User: A methionine sits amid the helical binding site of this target, an HTH arsR-type domain-containing protein from Actinomycetes. How does this minibinder meet it?

Target: MQAMNSEELLAFLAAVGHAQRLRIIKELATGTLYVSELARRLGVSRPLLYMHLERLEKAGLVIGRLELSDDGKALKYFELAPFDVQLNVDTILTAARLDGADAQRDGSGEAGKHSPKGTPQ

Starting binder: SIEALKAYIEDLIKEYSAEYRRMSSALRSSSGEDDEEEREDLEELRQMIEKLQAQLRELEKMQ

Modelled complex:
């Protein structure tokens, strides 16, 4: 529900904009899964799976948990974090507006006009 | 425990480093436009290894 600036919007889009990461989300929609089972279902190496999971986790889309036994064995597993992002033209315009507010503009700048080019050069 | 977490991180570093070497070798055997995504994945894997190494150093300070 919270509005995103362009940086935040791009981070979310980068997180979901990969076929393997969409497959990860699909698998986690069925419940919490160990990394070993996720890797088996997706047919990817564990290091590459961890790479994708980190990108999703940084974006807040999955939650990783580590359980260590007393003898040092590790069980790493992930679950889906709740998210609901609406993406439309208004989302993009809002992000641009938030960027402009940060940049503070009265500007006389070289921002000039954005008419289709016909520039003198 | 801290010792168990250190062992886990050490194992991840070994596994990630082996995959990094495998991917790096495969990239040297091929070329072309299709390699750009794999080069990006390789760089990201390298950064994950460095992050794990930094985490291990932090855990060693907690001893």
């Amino acid at each position: 529900m919270q509005a995103m600036n362009s940086e935040e919007l791009l981070a979310f889009l980068a997180a979901v904009g990969h076929a393997q990461r969409l497959r990860i989300i699909k698998e986690l929609a069925t419940g919490t899964l160990y990394v070993s089972e996720l890797a088996r279902r997706l047919g990817v190496s564990r290091p590459l799976l961890y790479m994708h999971l980190e990108r999703l986790e940084k974006a807040g889309l999955v939650i990783g948990r580590l359980e260590l036994s007393d003898d040092g064995k590790a069980l790493k597993y992930f679950e889906l974090a709740p998210f609901d992002v609406q993406l439309n033209v208004d989302t993009i315009l809002t992000a641009a507006r938030l960027d402009g507010a940060d940049a503070q503009r009265d500007g006389s700048g070289e921002a000039g006009k954005h008419s289709p080019k016909g520039t003198p050069q | 425990s801290i010792e168990a977490l250190k062992a886990y991180i050490e194992d991840l570093i070994k596994e990630y480093s082996a995959e990094y070497r495998r991917m790096s070798s495969a990239l040297r055997s091929s070329s072309g436009e299709d390699d750009e995504e794999e080069r990006e994945d390789l760089e990201e894997l390298r950064q994950m290894i460095e992050k794990l190494q930094a985490q291990l150093r932090e855990l060693e300070k907690m001893q």

Expert: The binder's first helix runs past target Pro47 and Tyr50, while its second covers that methionine, Met51. All structures and binding effects here are computed, not measured.

User: What do proline in place of Ser1 and tyrosine in place of Leu12 do to the binder's affinity?

Expert: They leave predicted affinity about unchanged, so neither is kept. Tyr12 adds a hydrogen bond to target Tyr50, but packing against target Leu66 and Leu68 diminishes, perhaps offsetting it.

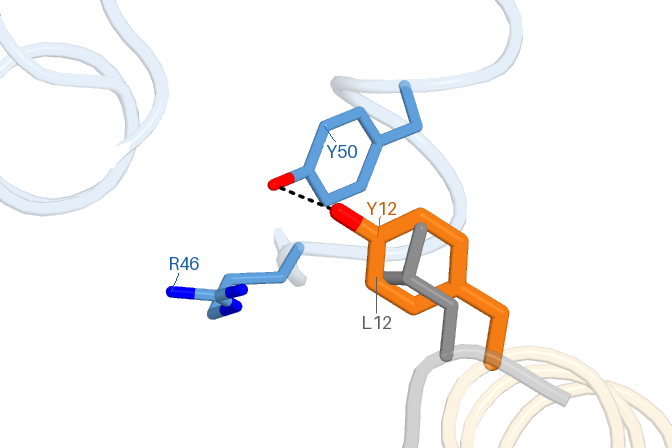
Tyrosine (orange) in place of Leu12 (gray), with target Arg46 and Tyr50 (blue). Here and below, any dashes link polar atoms that lie close in one sampled model; the text goes by what most predictions agree on, which may be fewer bonds.

User: Does it attach better with glutamine in place of Tyr8, aspartate in place of Glu15 and tyrosine in place of Glu19?

Expert: No, predicted attachment is far weaker, with no reliable placement. Binder Glu15 pairs with target Arg46, and binder Glu19 hydrogen-bonds to target Ser45; shorter aspartate and bulky tyrosine may disrupt these links.

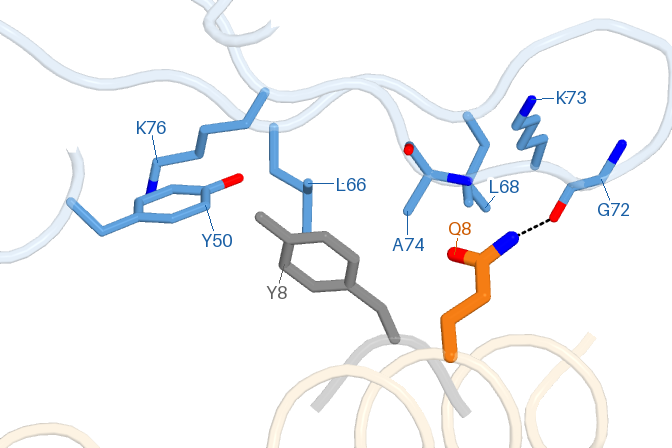
Glutamine in place of Tyr8, with target Leu66, Leu68 and Ala74.

User: Is affinity better with serine in place of Glu15, isoleucine in place of Met23, asparagine in place of Leu45 and glutamate in place of Lys51?

Expert: No, computed affinity is far poorer. The new contacts are uncertain, but salt bridges to target Arg46 and Glu54 presumably disappear.

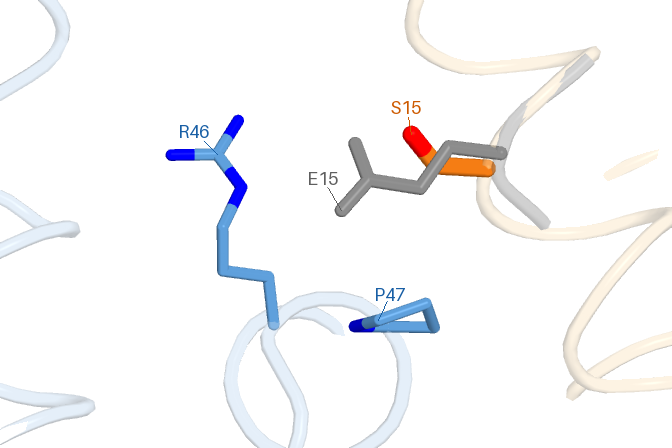
Serine in place of Glu15, overlaid on the earlier pose by target Arg46 and Pro47.

User: How does affinity respond to isoleucine in place of each of Ala4, Glu44 and Lys51?

Expert: Predicted affinity falls, and the placement is doubtful. Isoleucine cannot reproduce the salt bridges to target Arg55 and Glu54, a plausible cause.

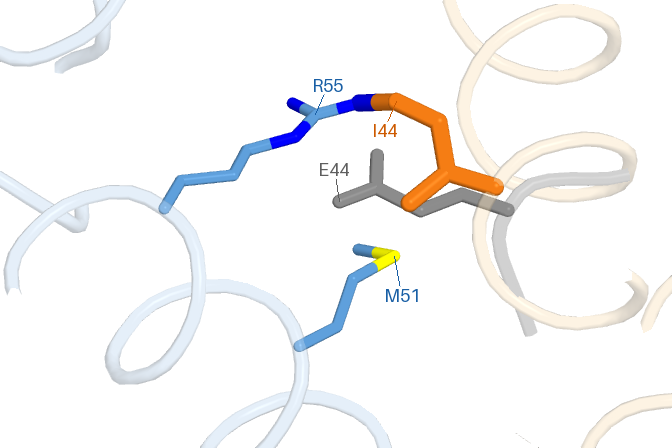
Isoleucine in place of Glu44, with target Met51 and Arg55.

User: Is binding weaker with tryptophan in place of Glu15 and threonine in place of Glu44?

Expert: No, modelled binding improves, making this the best design so far. Trp15 gives up the salt bridge but spreads its broad ring over target Arg46, Pro47 and now Tyr50. Thr44 swaps a salt bridge for a hydrogen bond to target Arg55. The binder also shifts, gaining contacts at target His18 and Ala19, so neither substitution earns sole credit.

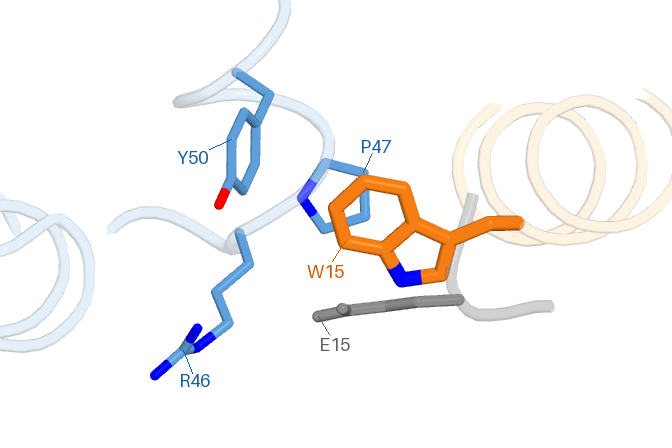
Tryptophan in place of Glu15, with target Arg46, Pro47 and Tyr50.

User: What is expected from phenylalanine in place of Trp15, arginine in place of Glu37, asparagine in place of Asp41 and tyrosine in place of Lys51?

Expert: Much weaker predicted binding, without a dependable structure. The smaller ring may cover less surface, and arginine may upset the contacts with target His18 and Ala19.

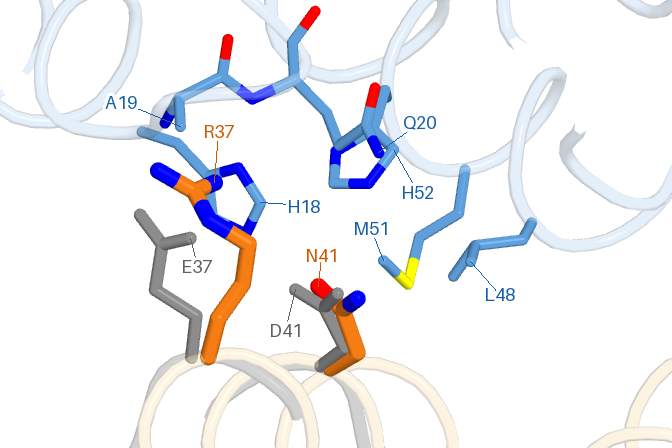
Asparagine in place of Asp41 and arginine in place of Glu37, overlaid near target His18 and Ala19.

User: What happens to affinity with tryptophan in place of Tyr16, aspartate in place of Glu19, glutamine in place of Glu37 and serine in place of Glu40?

Expert: Predicted affinity drops sharply. The geometry is unresolved, but tryptophan might crowd target Pro47, and aspartate might fall short of target Ser45.

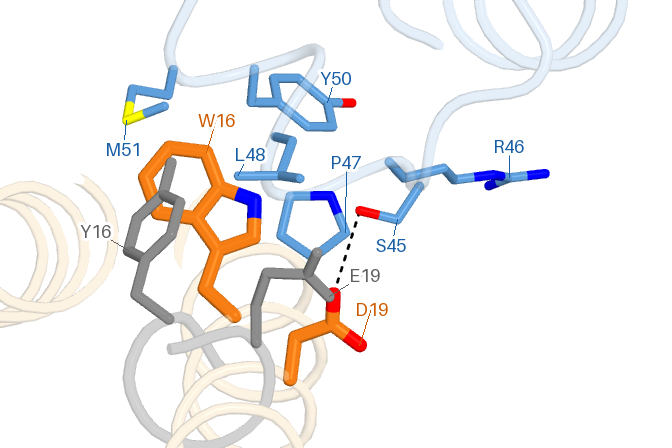
Aspartate in place of Glu19 and tryptophan in place of Tyr16, with target Ser45 and Pro47.

User: Does it attach better with valine in place of Leu5, phenylalanine in place of Tyr8, glutamine in place of Thr44 and aspartate in place of Lys51?

Expert: Yes, predicted attachment improves, and all four carry forward. The longer Gln44 hydrogen-bonds to target Arg21 while still touching target Met51 and Arg55. Removing binder Lys51 may also relieve repulsion from target Lys58. Binder Val5 and Phe8 make no lasting contact.

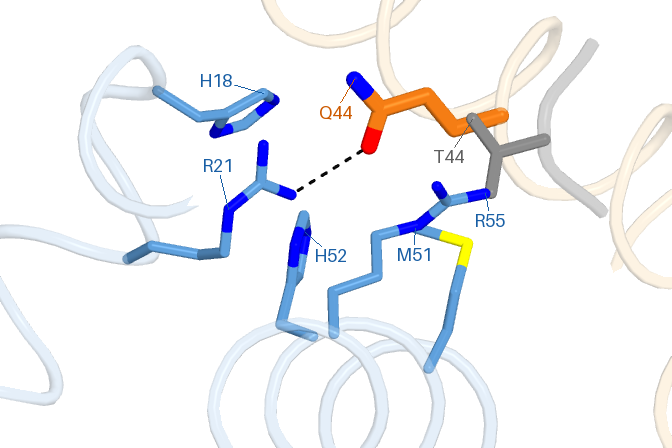
Glutamine in place of Thr44, with target Arg21, Met51 and Arg55.

User: Is affinity better with tryptophan in place of Tyr16, alanine in place of Glu33 and arginine in place of Gln47?

Expert: No, computed affinity is far poorer, and the arrangement unclear. Of the replaced residues, only Tyr16 steadily touches the target, at Pro47, suggesting that tryptophan fits poorly there.

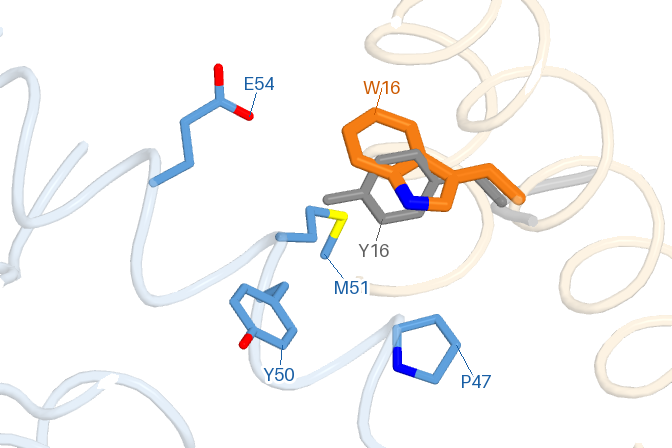
Tryptophan in place of Tyr16, overlaid near target Pro47 and Tyr50.

User: What do serine in place of Asp41 and threonine in place of Gln44 do to affinity?

Expert: They greatly reduce predicted affinity. No clear structure emerges, but these shorter side chains may miss the hydrogen bonds to target His18, His52 and Arg21.

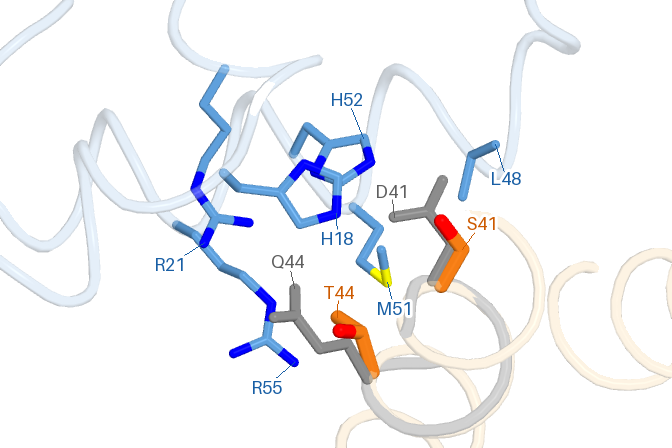
Threonine in place of Gln44 and serine in place of Asp41, overlaid near target His18 and Arg21.

User: Is binding weaker with aspartate in place of Ala7, glutamine in place of Glu37 and arginine in place of Gln44?

Expert: Yes, modelled binding is far weaker, with uncertain contacts. Binder Glu37's salt bridge to target Arg23 is forfeited, and target Arg21 and Arg55 probably repel the new arginine.

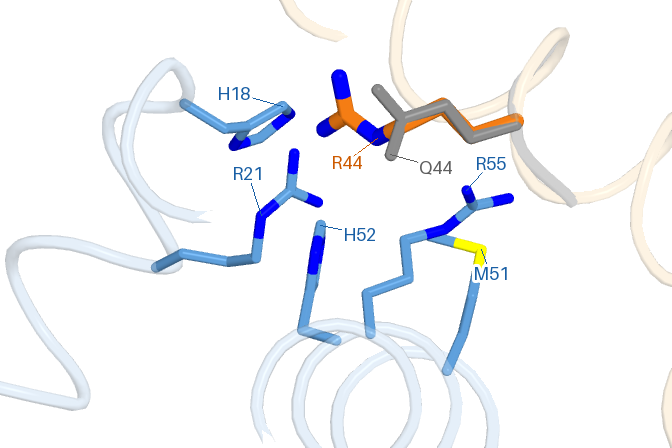
Arginine in place of Gln44, overlaid near target Arg21 and Arg55.

User: What is expected from leucine in place of Glu19, glutamine in place of Glu37, tyrosine in place of Gln44 and isoleucine in place of Met48?

Expert: Greatly diminished binding is predicted, with no settled placement. Leucine cannot hydrogen-bond to target Ser45, and tyrosine and branched isoleucine may fit awkwardly around target Met51.

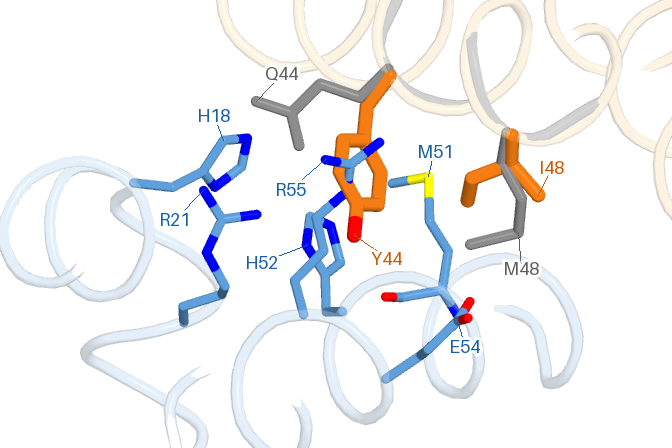
Tyrosine in place of Gln44 and isoleucine in place of Met48, overlaid near target Met51 and Arg55.

User: What happens to affinity with aspartate in place of both Glu19 and Glu40, and methionine in place of Leu45?

Expert: Predicted affinity falls steeply, leaving the structure doubtful. Charge is preserved, so reach and shape probably matter at target Ser45, His18 or Met51.

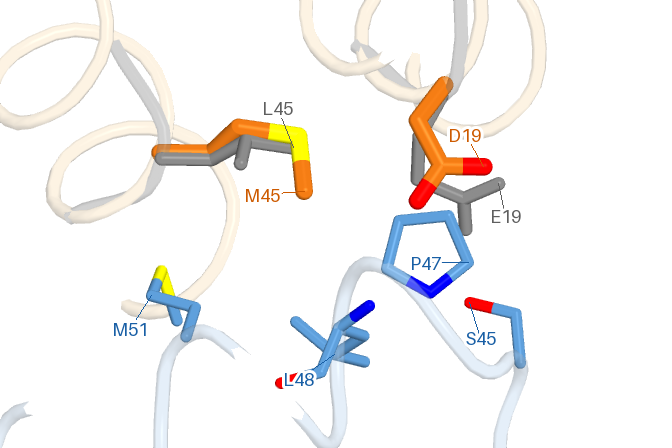
Aspartate in place of Glu19 and methionine in place of Leu45, overlaid near target Ser45 and Met51.

User: Does it attach better with arginine in place of Glu19, histidine in place of Asp41 and phenylalanine in place of Met48?

Expert: No, predicted attachment is far weaker. The contacts are unresolved, but these bulkier residues may disrupt hydrogen bonds to target Ser45, His18 and His52, or packing against target Met51.

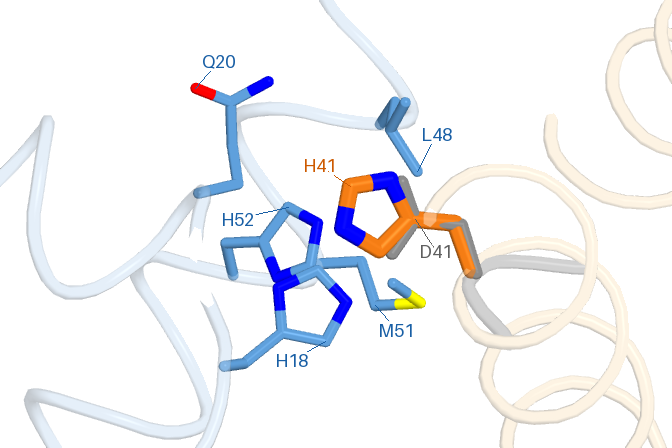
Histidine in place of Asp41, overlaid near target His18 and His52.

User: Is affinity better with glutamine in place of Glu37, asparagine in place of Asp41 and glutamate in place of Gln44?

Expert: Yes, computed affinity is better, and this becomes the best design so far. Glu44 turns hydrogen bonding into salt bridges with target Arg21 and Arg55. Gln37 leaves target Arg23 to rest against target His18 and Gln20, and Asn41 hydrogen-bonds to both. Both amides also appear in losing rounds, so their value may depend on their neighbours.

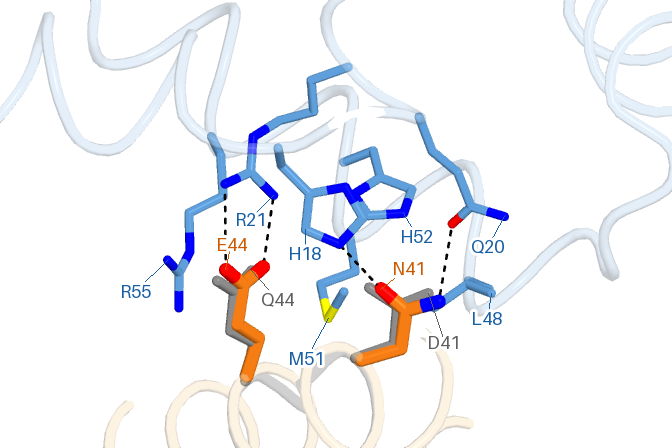
Glutamate in place of Gln44 and asparagine in place of Asp41, with target His18, Gln20, Arg21 and Arg55.

User: How does affinity respond to histidine in place of Trp15, phenylalanine in place of Tyr16, and arginine in place of both Glu19 and Met48?

Expert: Predicted affinity plunges, with no trustworthy placement. Packing around target Pro47 may shrink, and added positive charge may suit this arginine-rich site poorly.

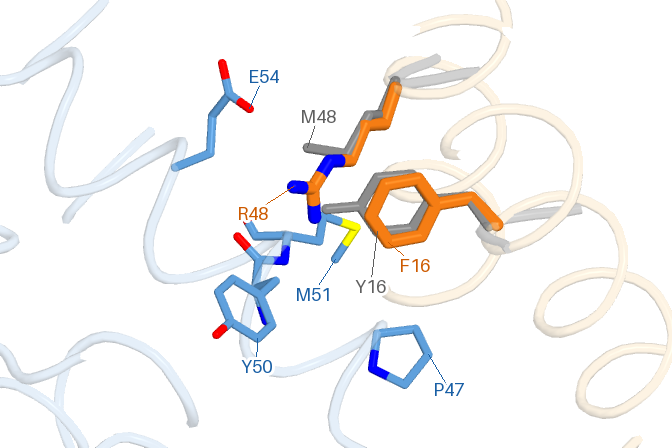
Arginine in place of Met48 and phenylalanine in place of Tyr16, overlaid near target Pro47 and Met51.

User: Is binding weaker with glutamine in place of both Glu3 and Glu60?

Expert: No, modelled binding is about equal, and neither is kept. Neither position steadily touches the target, before or after.

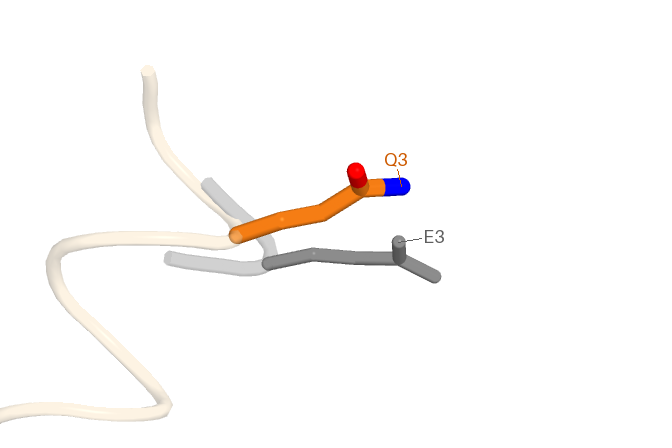
Glutamine in place of Glu3, with no target residue nearby.

User: What is expected from leucine in place of Tyr16, asparagine in place of Glu19, phenylalanine in place of Leu45 and leucine in place of Met48?

Expert: Much weaker predicted binding, with uncertain geometry. The original residues cover target Pro47 and Met51, where hydrophobicity alone seems insufficient, and the hydrogen bond to target Ser45 may break.

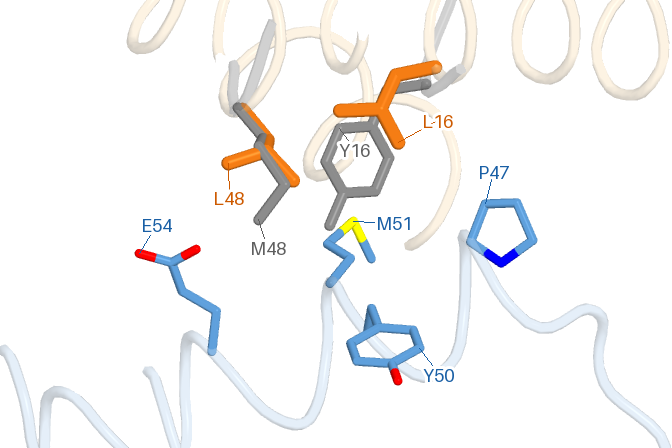
Leucine in place of both Met48 and Tyr16, overlaid near target Pro47 and Met51.

User: What happens to affinity with asparagine in place of Asp11, leucine in place of Glu38 and glutamine in place of Glu44?

Expert: Predicted affinity drops sharply, and the placement is unreliable. Only Glu44 among these steadily contacts the target, so losing its salt bridges is the likeliest cause, although glutamine serves in an earlier, acidic neighbourhood.

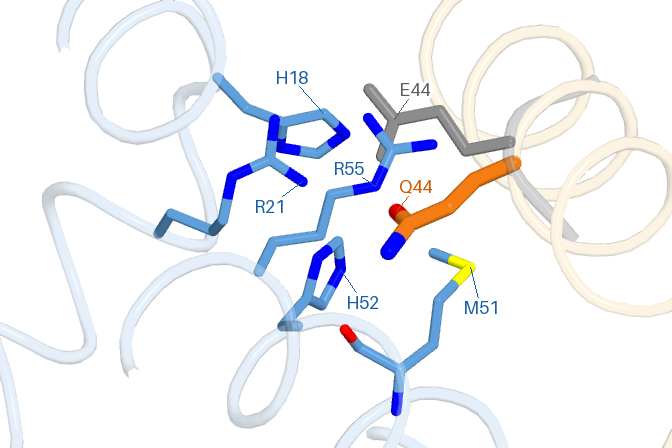
Glutamine in place of Glu44, overlaid near target Arg21 and Arg55.

User: Which design is best overall?

Expert: The one carrying Val5, Phe8, Trp15, Gln37, Asn41 and Asp51, with Glu44 restored. It is predicted to bind far better than the start, with a confidently modelled interface.

Its sequence: SIEAVKAFIEDLIKWYSAEYRRMSSALRSSSGEDDEQERENLEELRQMIEDLQAQLRELEKMQ

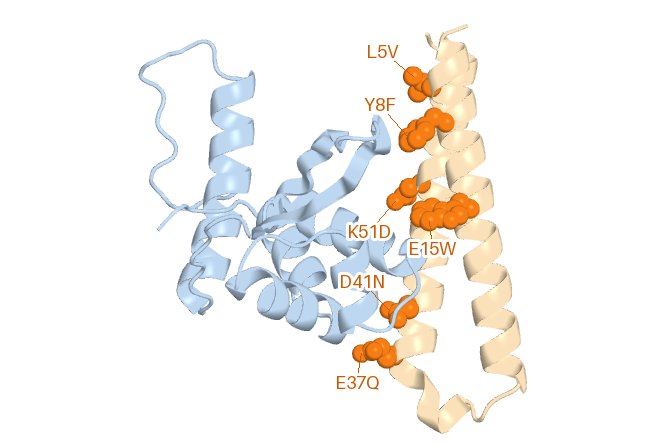
The final complex, with the target pale blue, the binder pale orange and substituted side chains as orange spheres.

User: What does this target want from a binder?

Expert: The predictions favor aromatic Trp15 and Tyr16 on the binder's first helix against target Pro47, with the binder's long Glu19 reaching target Ser45. On its second helix, they favor the amides Gln37 and Asn41 beside target His18 and Gln20, acidic Glu44 between target Arg21 and Arg55, and hydrophobic Leu45 and Met48 over target Met51.

Because substitutions come in groups, individual preferences remain inferences. Still, the predictions argue against replacing binder Tyr16 or Glu19, reshaping binder Leu45 or Met48, and bringing arginine into this already positive site.